# Reshaping a Nanobody Surface Against a BLUF Domain-Containing Protein

The target is a BLUF domain-containing protein, and the binder is a nanobody; both are numbered sequentially along the chain shown.

Target sequence: MSLFRIVYVSDAVGDAGVGLLPLIDIIGASDRNNRRDHVTGVLMRHDGRFFQAIEGARVDLDRLLGRLRADRRHTNIRILADLVIDQRLFPGWAMAQMDASPGLERLLSEGLDHPSASASADRIVSEASRSLAAVS

Starting nanobody sequence: QVQLQESGGGLVQAGGSLRLSCKASGITIDNYRMTWYRQAPGKERELVALIYNPNIILTVDSVKGRFTISRDNVQNTVYLEMNNLKPEDTAVYYCNAYNYDTGEDYWGQGTQVTVSS

The predicted pose of the binder on its target:
């Protein structure tokens, strides 16, 4: 069974960009749903935007992405990577929440159309994985 | 039919402790954000603590370190352990079950907590 990783950025709508309760609800609902669907991943929020990586089987990720596109708490989803992977970077994390890294801040300031955006996203995801491994 | 039944409230001296329970029927609490709210006379209802699971918990600053939310999925019950109680903790405490994906939103009847000085 092939594994995939999708990495995206989206714009938070209203209080979802700043409020603690909206963030906790996103993380909590994602954790429950992702455990059910064997999805793993990481979420960061910075300057009114979400950065997320999700990993799992194609059908599960496609269904999750459909729900994400319908979720009114964010809009303007921009896919930065959709890759076949050999193994998960976030095993045991149905949805990890992390503070935005300096790499993410640079990605958002340089723009998502910049030629290096996909490579930057890959580095951000790898760094997040290493940080979570050190804590677990 | 969904019901949330709070218990464990009462009158207690300042510095004392209480344990509130919220037993659910008609739902499995594992599928819901479980939240304790409180409402003092003349005040708006305010969030106190919530739990999605043992690793995803929010407790408001005014009670952090004194109140602990937990749940028992086997008993289908959520708890609020309240320690070092203060007169300003006096309120009706409500249990709430919320599902983010469906919009389901269930409330208990409330239990009175009164902290005397």

The structures and binding outcomes described here were all computed by structure prediction; none was measured.

## Asn53→Tyr + Ile56→Arg

This design made two replacements in CDR2 of the starting nanobody. It was predicted to bind more tightly, and both replacements were carried forward. Asn53 had hydrogen-bonded to the target's Asp31; Tyr53 instead lay against Gly28, Asp31, Arg32 and Arg35. Ile56 had touched Ile27, Gly28 and Asp31, whereas Arg56 kept Ile27, formed a salt bridge with Asp31 and hydrogen-bonded to the backbone of Met95. The pose shifted, and binder Tyr52 exchanged its contacts with Asp25 for one with Ile27. The new charge pairing probably helped, though the two replacements were not separated.

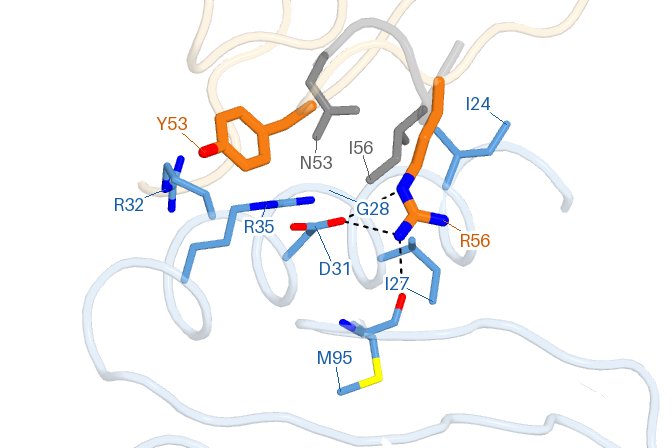
Asn53→Tyr and Ile56→Arg beside target residues including Asp31, Arg35 and Met95, with the old side chains gray, the new ones orange and the target's residues blue. Dashes in these pictures mark polar contacts in a single prediction; the text goes by what most predictions agree on, which may be fewer bonds.

## Tyr52→Glu + Pro54→Met

Both replacements fell in CDR2. The calculation strongly disfavored this design, so the best design so far stayed in place. Tyr52 had rested on the target's Ile24, Ile27 and Gly28, while Pro54 made only slight contact with Asp31 and Arg35. The model reached no reliable placement for the new side chains. A likely difficulty is that Glu52 brings negative charge to a largely hydrophobic contact.

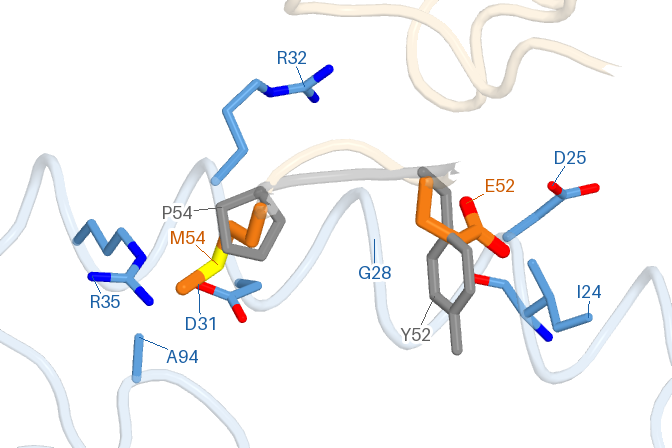
Tyr52→Glu and Pro54→Met, laid onto the earlier design's pose, near target residues Ile24, Asp25, Asp31 and Arg35.

## Arg33→Tyr + Tyr52→Trp

Here a CDR1 replacement was joined to one in CDR2. The design was predicted to be strongly deleterious and was not kept. Arg33 had touched the target's Leu21 and formed a salt bridge with Asp25; Tyr52 had covered Ile24, Ile27 and Gly28. No trustworthy pose emerged for the pair. Tyr33 cannot supply the positive charge that had faced Asp25, which may be part of the reason. Trp52 is also aromatic, but its own effect cannot be read from this design.

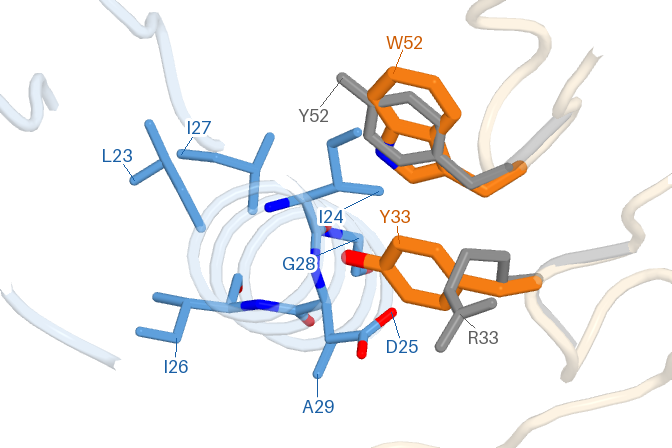
Arg33→Tyr and Tyr52→Trp, laid onto the earlier design's pose, near target residues Ile24, Asp25 and Ile27.

## Tyr52→Leu + Leu58→Asp

These two replacements were again in CDR2. By the model, the design was far less likely to bind, and the best design so far was unchanged. Tyr52 had met the target's Ile24, Ile27 and Gly28, and Leu58 had met Leu20. The predicted interface was no longer dependable. Asp58 would set a charge against hydrophobic Leu20, a plausible source of trouble, while Leu52 gives up the aromatic ring but remains hydrophobic.

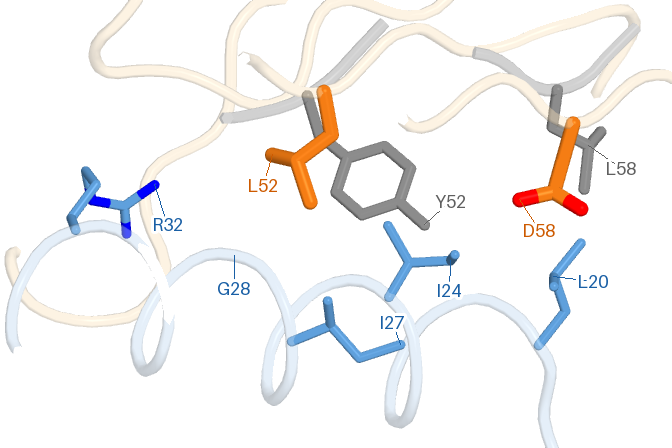
Tyr52→Leu and Leu58→Asp near target residues Leu20, Ile24 and Ile27.

## Leu58→Ile + Tyr100→Phe

One replacement was in CDR2 and the other in CDR3. The design was predicted to bind much more weakly and was set aside. Ile58 touched the target's Ile24 where Leu58 had touched Leu20. Phe100 kept Tyr100's contacts with Asp25, Gly28 and Ala29 but lost the one with Arg32, and binder Tyr53 lost Gly28. Phenylalanine lacks tyrosine's polar hydroxyl, which may matter here, but such modest contact changes do not fully explain so large a loss.

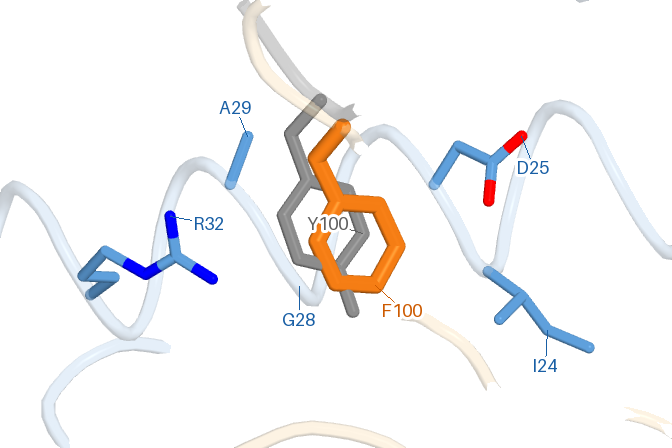
Tyr100→Phe near target residues Asp25, Gly28, Ala29 and Arg32.

## Arg56→Lys + Tyr100→Pro

This design changed CDR2 and CDR3 together. Predicted binding was greatly diminished, and neither replacement was retained. Arg56 had linked the target's Ile27, Asp31 and the backbone of Met95; Tyr100 had touched Asp25, Gly28, Ala29 and Arg32. The new arrangement could not be modelled with confidence. Lys56 preserves the positive charge, so charge alone was not enough to save the pair. Pro100 removes both the aromatic ring and the hydroxyl, a plausible contributor.

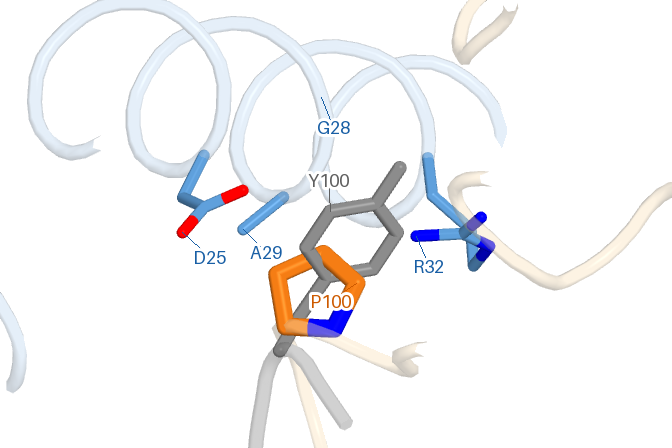
Tyr100→Pro near target residues Asp25, Gly28, Ala29 and Arg32.

## Arg56→Ile + Tyr100→Phe

The same two positions were changed, with different side chains. The calculation disfavored the design by a wide margin, leaving the best design so far as it was. The contacts at stake were Arg56 with the target's Ile27, Asp31 and Met95 backbone, and Tyr100 with Asp25, Gly28, Ala29 and Arg32. The model offered no secure replacement for them. Uncharged Ile56 cannot form the salt bridge with Asp31, which probably hurt, although Phe100 changed alongside it.

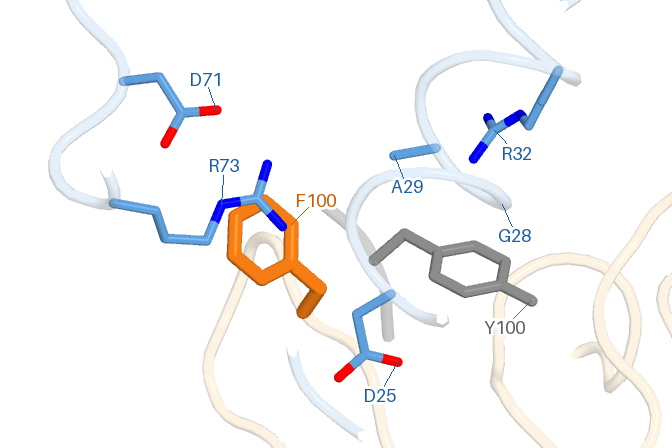
Tyr100→Phe near target residues Asp25, Arg32, Asp71 and Arg73.

## Tyr52→Glu + Tyr53→Glu

Two neighboring CDR2 tyrosines were replaced by glutamate. The result was predicted to be severely deleterious and was not carried forward. Tyr52 had rested on the target's Ile24, Ile27 and Gly28, and Tyr53 on Gly28, Asp31, Arg32 and Arg35. No firm pose was found. Glu53 might have suited the arginines but not Asp31, while Glu52 would place charge by the isoleucines; that mismatch is a reasonable, unproven explanation.

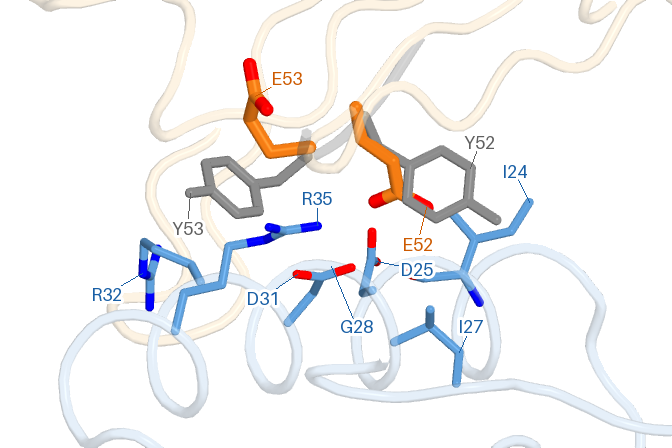
Tyr52→Glu and Tyr53→Glu, laid onto the earlier design's pose, near target residues Ile24, Ile27, Asp31, Arg32 and Arg35.

## Tyr52→Lys + Tyr53→Thr

The same CDR2 pair was replaced by lysine and threonine. This design was much less likely to bind, by the model, and the best design so far stood. The aromatic contacts with the target's Ile24, Ile27 and Gly28 at position 52, and with Gly28, Asp31, Arg32 and Arg35 at position 53, had no confidently modelled successors. Both aromatic rings were gone, and Thr53 is also much smaller than tyrosine, so lost contact surface is a likely factor.

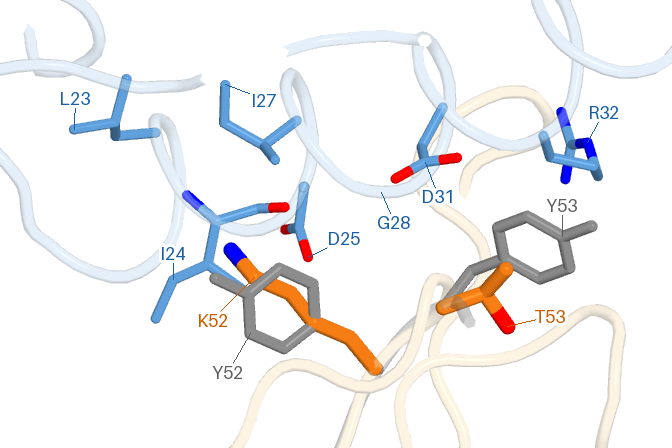
Tyr52→Lys and Tyr53→Thr, laid onto the earlier design's pose, near target residues Ile24, Asp25, Ile27 and Asp31.

## Arg33→Ser + Tyr52→Asp

This design joined a CDR1 replacement to one in CDR2. It was predicted to bind more weakly, and was not adopted. The nanobody took up a different pose: Ser33 hydrogen-bonded to the target's Arg123, in place of Arg33's salt bridge with Asp25, and Asp52 came close to Glu127 instead of resting on Ile24, Ile27 and Gly28. The nearby like charges, Asp52 and Glu127, would be expected to repel.

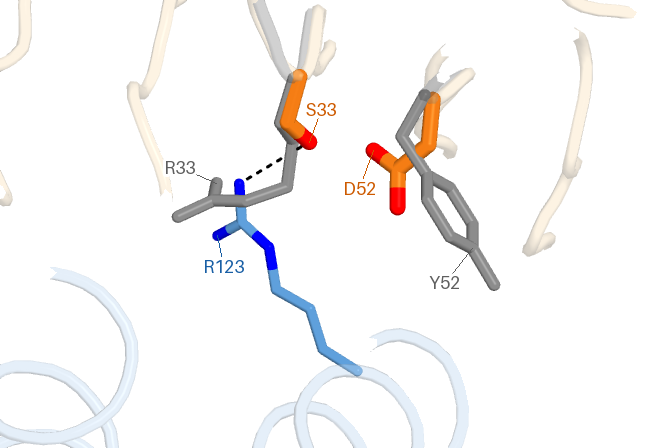
Arg33→Ser and Tyr52→Asp near target residue Arg123, with the old binder laid onto the new pose.

## Arg33→Pro + Tyr100→His

Replacements in CDR1 and CDR3 were combined. The predicted effect was strongly unfavorable, so both were dropped. Arg33 had paired with the target's Asp25 and touched Leu21; Tyr100 had met Asp25, Gly28, Ala29 and Arg32. Neither set of contacts was replaced by a reliable prediction. Pro33 cannot maintain the salt bridge, a probable weakness, while the separate effect of His100 remains unknown.

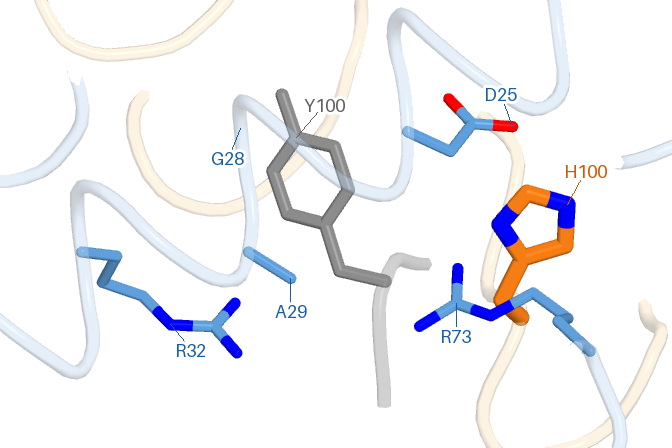
Tyr100→His, laid onto the earlier design's pose, near target residues Asp25, Gly28, Ala29, Arg32 and Arg73.

## Leu50→Val + Leu58→Trp

Both replacements were in CDR2. The design was predicted to be beneficial, and both were carried forward with Tyr53 and Arg56. Val50 still touched the target's Ile24, and Trp58 still touched Leu20, as the leucines had. The list of contacts therefore does not explain the gain. Tryptophan's larger hydrophobic surface may suit Leu20, but the two replacements were never tested apart.

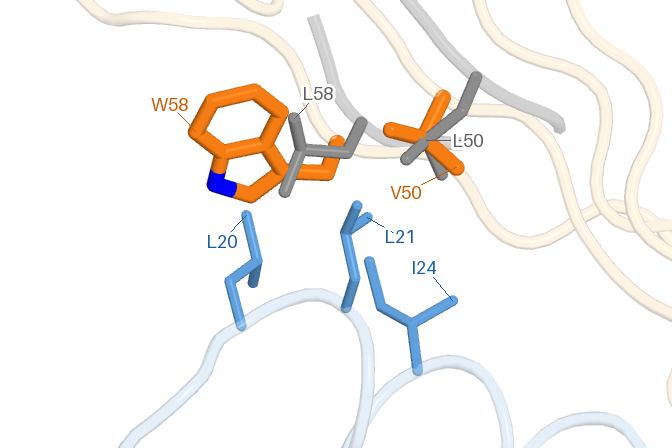
Leu50→Val and Leu58→Trp near target residues Leu20, Leu21 and Ile24.

## Tyr98→His + Tyr100→Leu

Two CDR3 tyrosines were replaced. Binding was predicted to diminish greatly, and the best design so far was kept. Both tyrosines had touched the target's Asp25. His98 held no steady contact, while Leu100 touched Asp25 and Gly28. Elsewhere, the binder's Trp58 gained Ile24 and Ile27 and its Leu47 gained Leu20, but Tyr53 lost Asp31. Those hydrophobic gains evidently did not compensate; loss of the tyrosines' polar hydroxyls may have contributed.

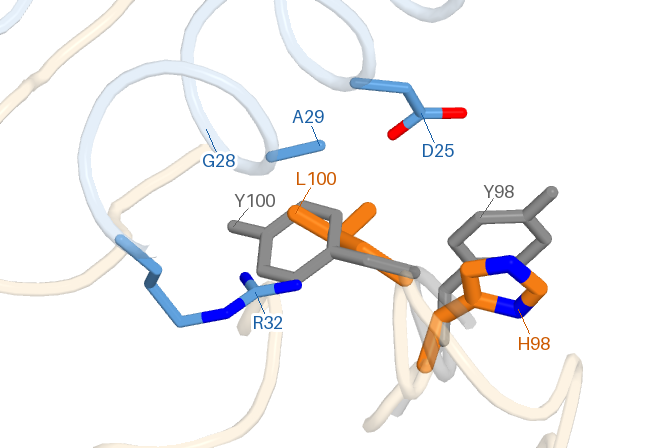
Tyr98→His and Tyr100→Leu near target residues Asp25, Gly28, Ala29 and Arg32.

## Arg33→Lys + Tyr98→Ser

This design altered CDR1 and CDR3. It was heavily disfavored by the calculation and went no further. Arg33 had touched the target's Leu21 and Ile24 and paired with Asp25, which Tyr98 also touched. The model could not settle the altered interface. Lys33 retains a positive charge, so the result is not simply a matter of lost charge; Ser98, small and without a ring, may have weakened the contact at Asp25.

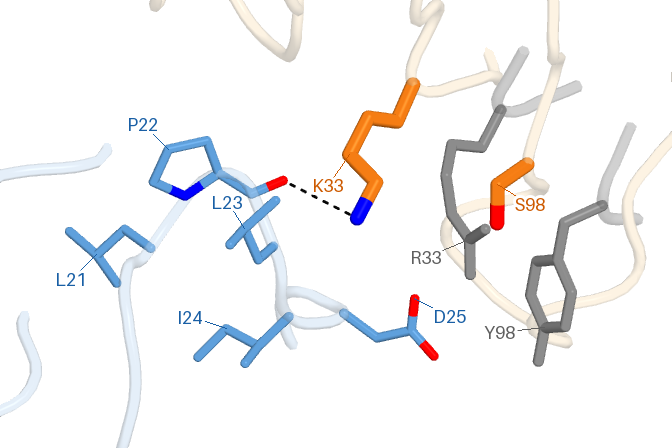
Arg33→Lys and Tyr98→Ser near target residues Leu21, Ile24 and Asp25.

## Pro54→Arg + Tyr100→Val

The replacements lay in CDR2 and CDR3. The design was predicted to bind far more weakly, and neither was accepted. Pro54 had touched the target's Asp31; Arg54 formed a salt bridge with it but also sat close to like-charged Arg35. Val100 kept Tyr100's contact with Asp25, while the binder's Tyr52 lost Ile27. Repulsion from Arg35 may have offset the new salt bridge, and Val100 lacks both ring and hydroxyl.

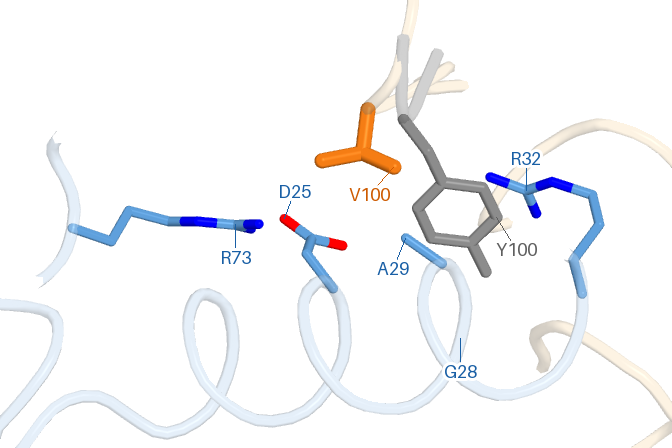
Tyr100→Val near target residues Asp25, Gly28, Ala29, Arg32 and Arg73.

## The resulting nanobody

The best design overall combined Asn53→Tyr, Ile56→Arg, Leu50→Val and Leu58→Trp. It was predicted to bind far better than the starting nanobody, through a confidently modelled interface.

Final nanobody sequence: QVQLQESGGGLVQAGGSLRLSCKASGITIDNYRMTWYRQAPGKERELVAVIYYPNRIWTVDSVKGRFTISRDNVQNTVYLEMNNLKPEDTAVYYCNAYNYDTGEDYWGQGTQVTVSS

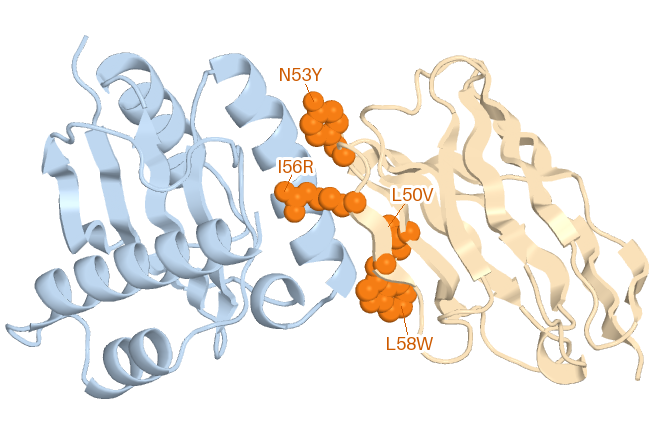
The whole final complex, with the target pale blue, the binder pale orange and the side chains that differ from the start shown as orange spheres.

## What this target wants from a binder

The predictions favor a CDR2 surface that matches a mixed helical face on the target. Tyr52 belongs against Ile24 and Ile27: acidic, basic, leucine and tryptophan replacements all appeared in disfavored designs, though always with a partner. Tyr53 suits the neighboring stretch from Gly28 to Arg35, where a broad aromatic side chain can meet both charged and uncharged residues. Arg56 pairs with Asp31 and reaches Met95; neither lysine nor isoleucine succeeded there, but Tyr100 changed each time.

Near Leu20, position 58 favors a large hydrophobic side chain. Tryptophan appeared in a favored design, while aspartate and isoleucine did not. Valine at position 50 is compatible with Ile24, though its own benefit is unproven.

Around Asp25, the predictions favor keeping Arg33, Tyr98 and Tyr100. Every design that changed one of them was disfavored, even when lysine kept the charge at 33 or phenylalanine kept the ring at 100. Because all these changes came in pairs, the cost of each remains uncertain. Asp101, never varied, forms a salt bridge with the target's Arg32 and is a sensible residue to preserve.

The main things to avoid are charge against the Leu20, Ile24 and Ile27 patch, loss of the positive charge facing Asp25 or Asp31, and added positive charge close to Arg35. A single new salt bridge, or a few extra hydrophobic contacts, should not be assumed to repay losses elsewhere.